Side-chain substitutions in an antibody Fv modelled against a Trichoderma protein

The target was a cyanovirin-N domain-containing protein from Trichoderma.

Target sequence: MAFSQTAQDFRLDGSLLVATVATEAGDWVESVLDINEYIGNNDGFFEFGGSGIFDSVDVESWRLEGPLLITSLYRLDGSLAEEQVINLDDYIGNQDGVLVFNY

Starting Fv, numbered sequentially along each chain: VH: QVQLVQSGAELKKPGSSVKVSCKASGYSRINLPFNWVKQAPGQGLEWIGRIEQVSDEAHYNQDFKDKATLTVDKSTNTAYMELSSLRSEDTAVYYCARAFNDQFVDWGQGTLVTVSS VL: DIQMTQSPSTLSASVGDRVTITCKASENIRNKLSWYQQKPGKAPKLLIYGASKLLTGVPSRFSGSGSGTDFTLTISSLQPDDFATYYCGQYKGPPQTFGQGTKVEVK

All structures and binding outcomes were computed predictions, and none was tested by experiment.

The first round combined heavy-chain L32T and F100A with light-chain Y91F, and the interface was predicted to become much weaker. In the starting baseline, heavy-chain F100 in CDR-H3 lay against target N41, S56, R75 and L76, heavy-chain L32 against target D55 and S56, and light-chain Y91 against target S51. The variant could not be placed reliably. Losing the phenyl ring was a plausible cause, although the three substitutions were not separated.

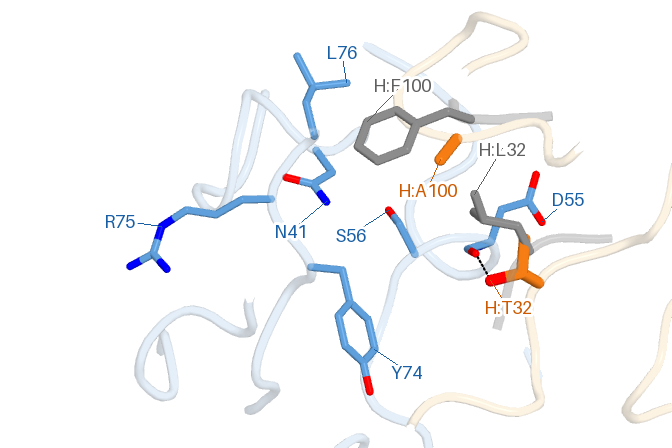
Heavy-chain F100A and L32T near target N41, D55, S56, R75 and L76, with old side chains gray, new ones orange and target residues blue. Only one of the repeated predictions is pictured each time, with dashes for its possible hydrogen bonds; the description keeps to bonds found in a majority of the models.

Round two made heavy-chain F100L alone, and in silico affinity fell far below the baseline. No dependable binding mode emerged. Leucine preserved hydrophobic character, so the pocket around target N41, S56, R75 and L76 probably required the reach and flat face of a ring.

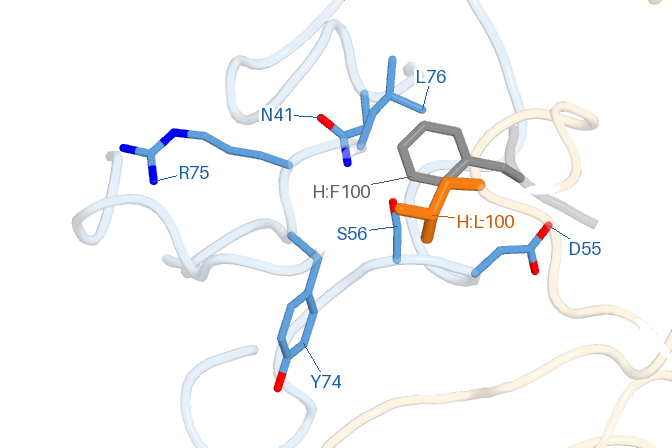
Heavy-chain F100L near target N41, S56, R75 and L76.

Round three paired heavy-chain R29S and D102N, a predicted improvement that became the new baseline. In CDR-H1, heavy-chain S29 only grazed target Y74, where arginine had made a backbone hydrogen bond. In CDR-H3, heavy-chain N102 lost a hydrogen bond to target G52 but kept its backbone bond to target D55, without placing a negative charge beside that aspartate. Relief of repulsion may have explained the gain, but neither substitution was tried alone.

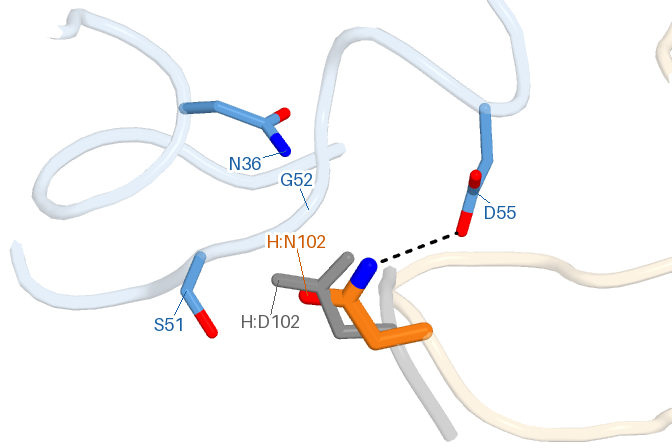
Heavy-chain D102N near target N36, S51, G52 and D55.

Under heavy-chain N31I, in round four, the modelled interface weakened greatly. The CDR-H1 asparagine had only brushed target D58 and Y74, whereas isoleucine packed against the tyrosine. Despite small gains elsewhere, heavy-chain F100 lost contact with target R75, and heavy-chain R98 and V105 with target L76. The new packing apparently came at the expense of CDR-H3's hold on that loop.

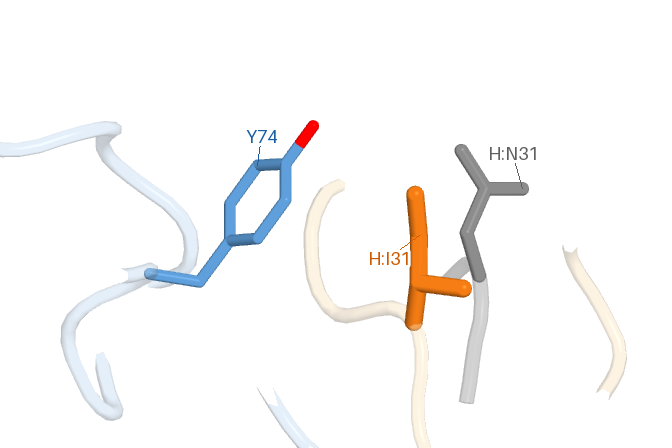
Heavy-chain N31I beside target Y74, with the old binder laid onto the new pose.

Round five tested light-chain Y91A, whose computed affinity improved over the baseline, and it was carried forward. The CDR-L3 tyrosine had by then scarcely reached target S51. Alanine hydrogen-bonded to that serine through its backbone, and light-chain K32 gained packing against target G50. A small side chain probably let the light chain settle closer to this glycine-rich loop.

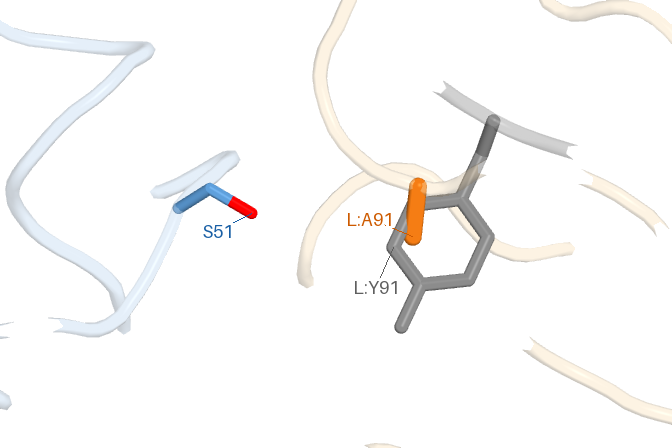
Light-chain Y91A beside target S51.

Round six introduced heavy-chain Y27W, R50N and Q103K, a large predicted regression. In the baseline heavy chain, Y27 rested on target G78 and S79, R50 in CDR-H2 formed a salt bridge with target D55, and Q103 lay at the fringe of that aspartate. Neutral asparagine could not replace the salt bridge, but with no reliable pose the cause remained unassigned.

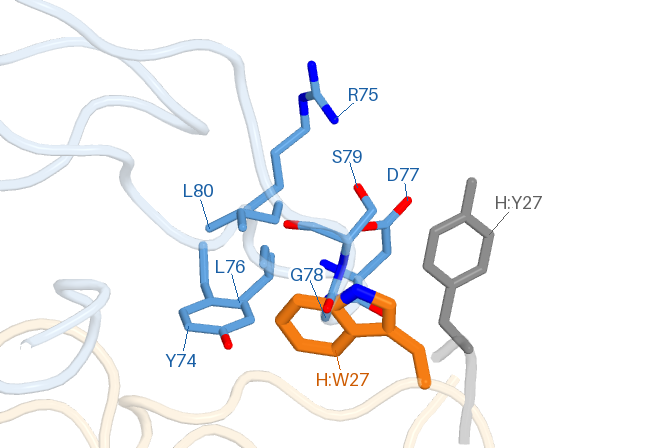
Heavy-chain Y27W near target G78 and S79, with the variant laid onto the earlier design's pose.

With heavy-chain A99R and N102P, in round seven, the interface was expected to become far weaker. Heavy-chain A99 had packed against target D55, while heavy-chain N102 touched target G52 and made a backbone hydrogen bond to D55. The variant's position was uncertain. Proline lacks an amide hydrogen and restricts the backbone, either of which could have disrupted CDR-H3.

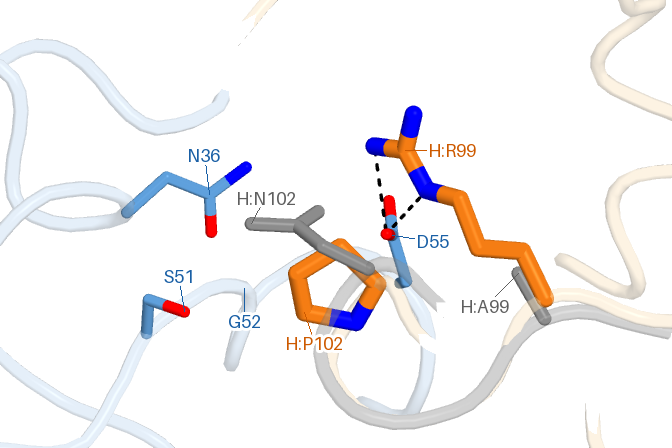
Heavy-chain N102P and A99R near target N36, S51, G52 and D55.

Round eight made heavy-chain F100T, and in silico affinity declined sharply. The phenylalanine's packing on target N41, S56, R75 and L76 gave way to an unresolved complex. Short, branched and polar, threonine presumably filled this pocket no better than leucine had.

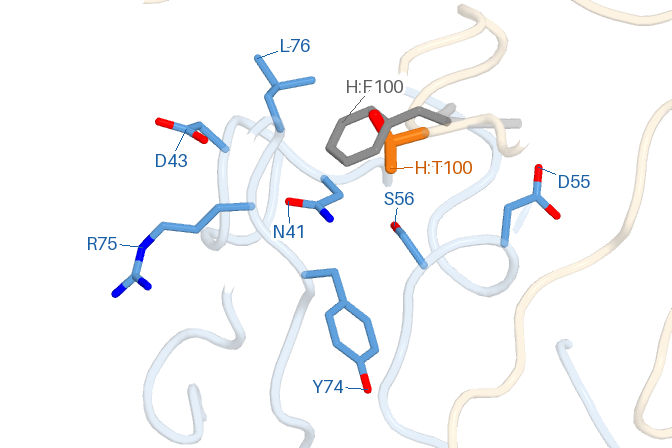
Heavy-chain F100T near target N41, S56, R75 and L76.

Round nine combined heavy-chain A99R with light-chain N31E, and the prediction was essentially unchanged, so the baseline stood. The arginine kept alanine's packing on target D55 and added a salt bridge, while the CDR-L1 glutamate skimmed target G49, where asparagine had made no lasting contact. The added ion pair brought no evident net benefit. Arginine's tolerance here did, however, implicate proline in round seven.

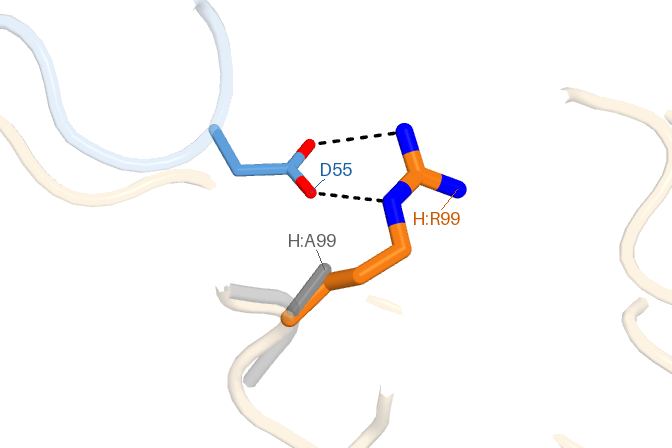
Heavy-chain A99R beside target D55.

Under heavy-chain P33S and F100Y, in round ten, the predicted interface became weaker. The tyrosine preserved the ring's packing and added hydrogen bonds to target N41 and the Y74 backbone, while the serine lost proline's marginal contact with target D55. CDR-H1 contacts rearranged, and the salt bridge from heavy-chain R50 to target D55 disappeared. Either a loosened CDR-H1 or the extra hydroxyl on the ring could have been responsible.

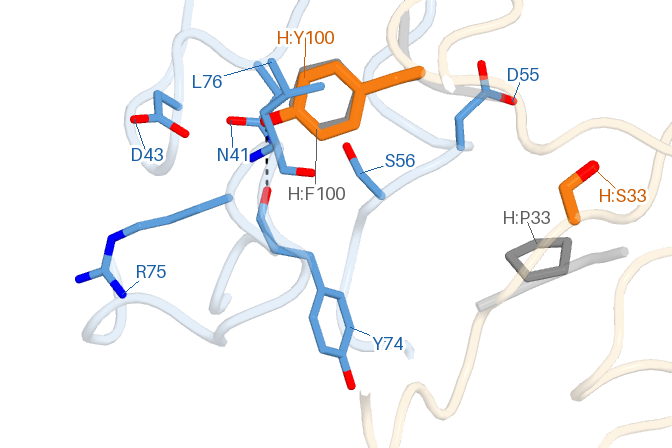
Heavy-chain F100Y and P33S near target N41, D55, S56, Y74, R75 and L76.

Round eleven brought together heavy-chain R50Y, F100L and V105S, and computed affinity dropped far below the baseline. These replaced, respectively, the charge paired with target D55, the ring in the pocket and a hydrophobic contact with target L76. No credible pose remained. Since F100L alone had done the same, little could be learned about the other two.

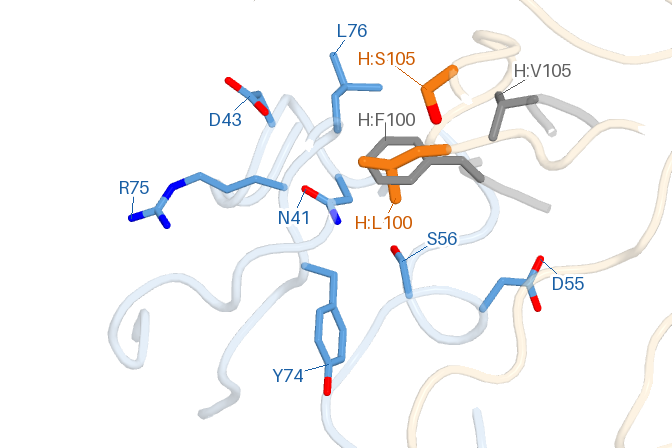
Heavy-chain F100L and V105S near target N41, S56, R75 and L76.

Round twelve tested heavy-chain N101D, which was predicted to be a major step back. The CDR-H3 asparagine had packed against target G40 and N41, hydrogen-bonded to the N41 backbone and bound target D55 through its own backbone. The variant could not be positioned with confidence. Aspartate has nearly the same shape, so the likely problems were the missing side-chain hydrogen-bond donor and a negative charge near target D55.

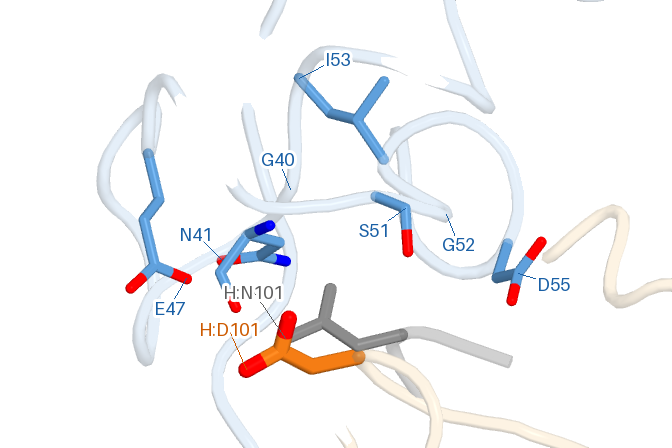
Heavy-chain N101D near target G40, N41, E47 and D55.

With heavy-chain Y27Q and F100W, in round thirteen, the modelled interface became much weaker. Tryptophan retained the pocket contacts, reached target Y74 and hydrogen-bonded to the target N41 backbone. However, glutamine gave up tyrosine's packing on target G78 and S79, and heavy-chain R98 and V105 lost target L76. The larger ring may have displaced its neighbours, though its effect could not be separated from that of Y27Q.

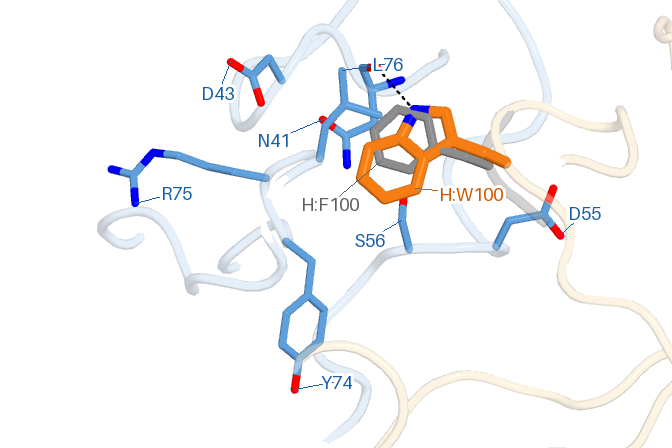
Heavy-chain F100W near target N41, S56, Y74, R75 and L76.

Round fourteen combined heavy-chain L32A and E57Y with light-chain K32Y. In silico, affinity rose above the baseline, and all three were retained. In CDR-L1, light-chain Y32 kept lysine's packing on target G50 and S51, exchanged a hydrogen bond to target G49 for one to S51, and both packed against and hydrogen-bonded to target E47. In CDR-H2, heavy-chain Y57 reached target L16, where glutamate had found no steady partner. Heavy-chain A32 touched target D55, whereas leucine had touched S56 and Y74.

The pose also shifted. Heavy-chain R50 switched its salt bridge from target D55 to D34, heavy-chain P33 and I30 gained target F54 and Y74, and heavy-chain Y27 and R98 lost target G78 and L76. The tyrosines plausibly supplied useful packing surface, but the gain belonged to the set.

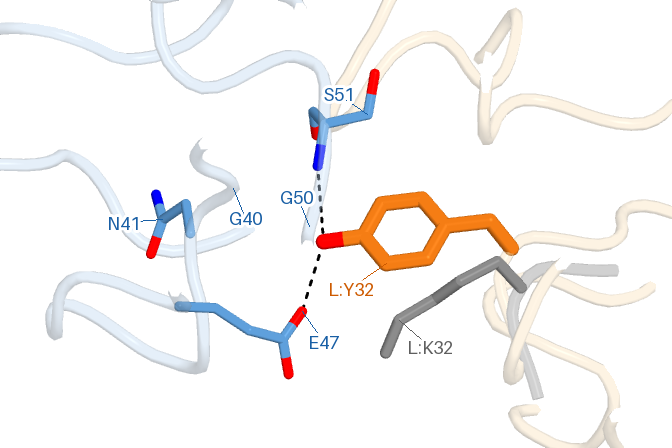
Light-chain K32Y near target E47, G50 and S51, with the old binder laid onto the new pose.

Round fifteen made heavy-chain P33Y, a predicted regression from the new baseline. The CDR-H1 proline had packed only against target F54. Tyrosine added packing on target N36 and D55 and a hydrogen bond to target S15, but heavy-chain R50 lost its salt bridge to target D34. The ring may have crowded that pairing, or, as possibly with serine earlier, the loop may have missed proline's rigidity.

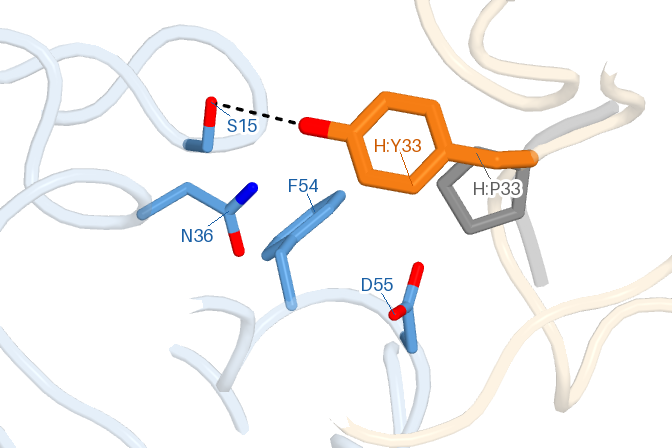
Heavy-chain P33Y near target S15, N36, F54 and D55.

Under heavy-chain N101S and light-chain K92Q, in round sixteen, the interface was predicted to weaken greatly. Serine kept the hydrogen bonds to target N41 and D55 but no longer packed against N41. The CDR-L3 glutamine reproduced lysine's bonds to target G49 and S51. Lost packing and the removal of a positive charge facing an acidic target may both have mattered, but such modest contact changes did not account for the size of the decline.

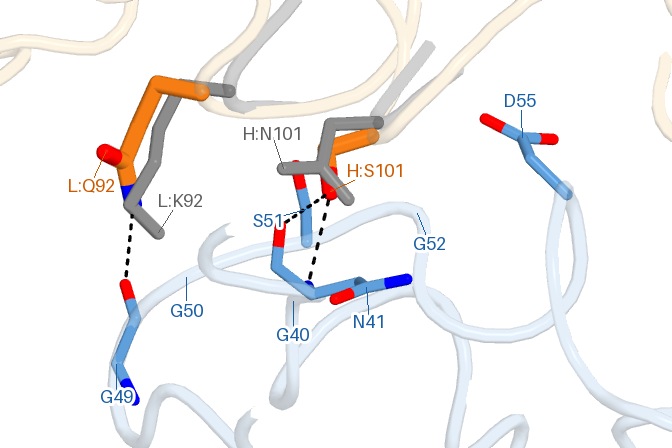
Heavy-chain N101S and light-chain K92Q near target N41, G49, S51 and D55.

Round seventeen tested light-chain A91I, and computed affinity fell well short of the baseline, by a large margin. The backbone hydrogen bond to target S51 survived, but light-chain R30 lost its bonds to the backbone of target F48 and G49, and light-chain Y32 moved its backbone-directed bonding from target S51 to G49 and G50. The branched side chain seemed to disturb the neighbouring CDR-L1, consistent with the earlier advantage of alanine over tyrosine.

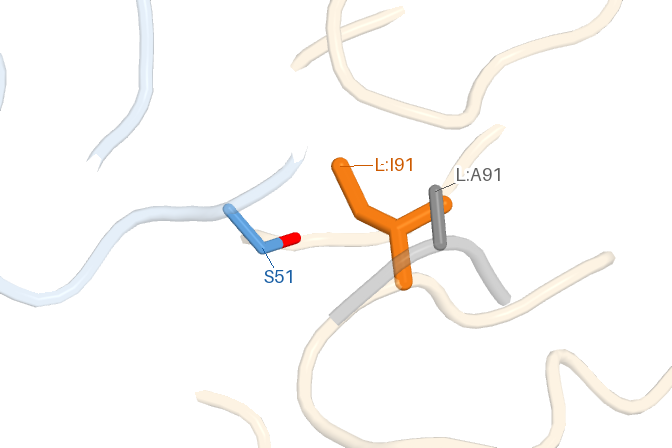
Light-chain A91I beside target S51.

Round eighteen introduced heavy-chain E52I, F100Y and N101Y, a large predicted setback. Heavy-chain E52 in CDR-H2 had hydrogen-bonded to target S15 and packed against S15 and F54, despite lying near the like-charged target D34. Isoleucine could not supply those bonds, and the tyrosines enlarged both CDR-H3 residues that bore on target N41. No trustworthy pose was obtained, and the individual effects remained unknown.

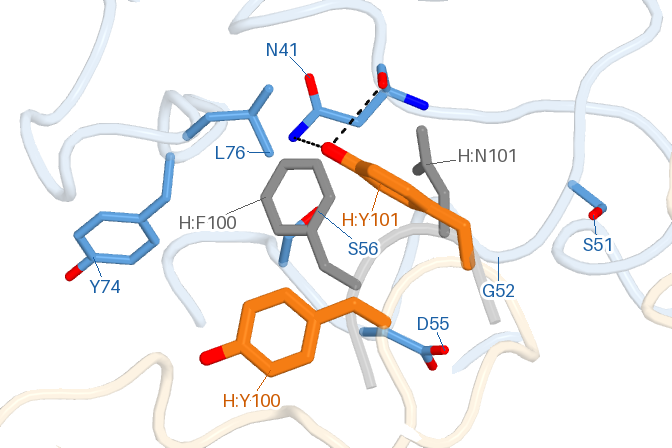
Heavy-chain N101Y and F100Y near target N41, D55, S56 and L76.

The best design was that of round fourteen, carrying heavy-chain R29S, L32A, E57Y and D102N and light-chain K32Y and Y91A. Its interface was modelled with confidence, and its predicted binding was far better than that of the starting Fv.

Final sequence: VH: QVQLVQSGAELKKPGSSVKVSCKASGYSSINAPFNWVKQAPGQGLEWIGRIEQVSDYAHYNQDFKDKATLTVDKSTNTAYMELSSLRSEDTAVYYCARAFNNQFVDWGQGTLVTVSS VL: DIQMTQSPSTLSASVGDRVTITCKASENIRNYLSWYQQKPGKAPKLLIYGASKLLTGVPSRFSGSGSGTDFTLTISSLQPDDFATYYCGQAKGPPQTFGQGTKVEVK

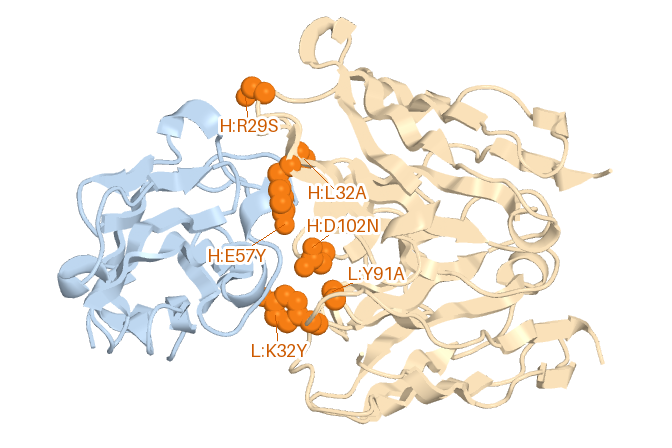
The whole final complex, with the target pale blue, the binder pale orange and side chains that differ from the start shown as orange spheres.

Overall, the predictions favored an interface centred on CDR-H3. Heavy-chain position 100 called for phenylalanine against target N41, S56, R75 and L76, and position 101 for asparagine, which both packed against N41 and hydrogen-bonded to it. A neutral asparagine at heavy-chain 102 suited the vicinity of target D55, although it was introduced as part of a pair.

On one flank, the target loop from G49 to S51 was best met by alanine at light-chain 91, with hydrogen bonds from light-chain R30 and K92 and packing from Y32. On the other, the favored design kept heavy-chain P33 against target F54, R50 paired with target D34 and E52 bonded to target S15, and placed heavy-chain Y57 on target L16. Of these flanking residues, only light-chain 91 and heavy-chain 33 were varied singly.

The predictions disfavored non-aromatic residues at heavy-chain 100, aspartate at 101, isoleucine at 31, tyrosine at 33 and probably proline at 102, as well as bulk at light-chain 91. Additional contacts from one side chain were a poor guide to predicted affinity when they came at the cost of established contacts nearby.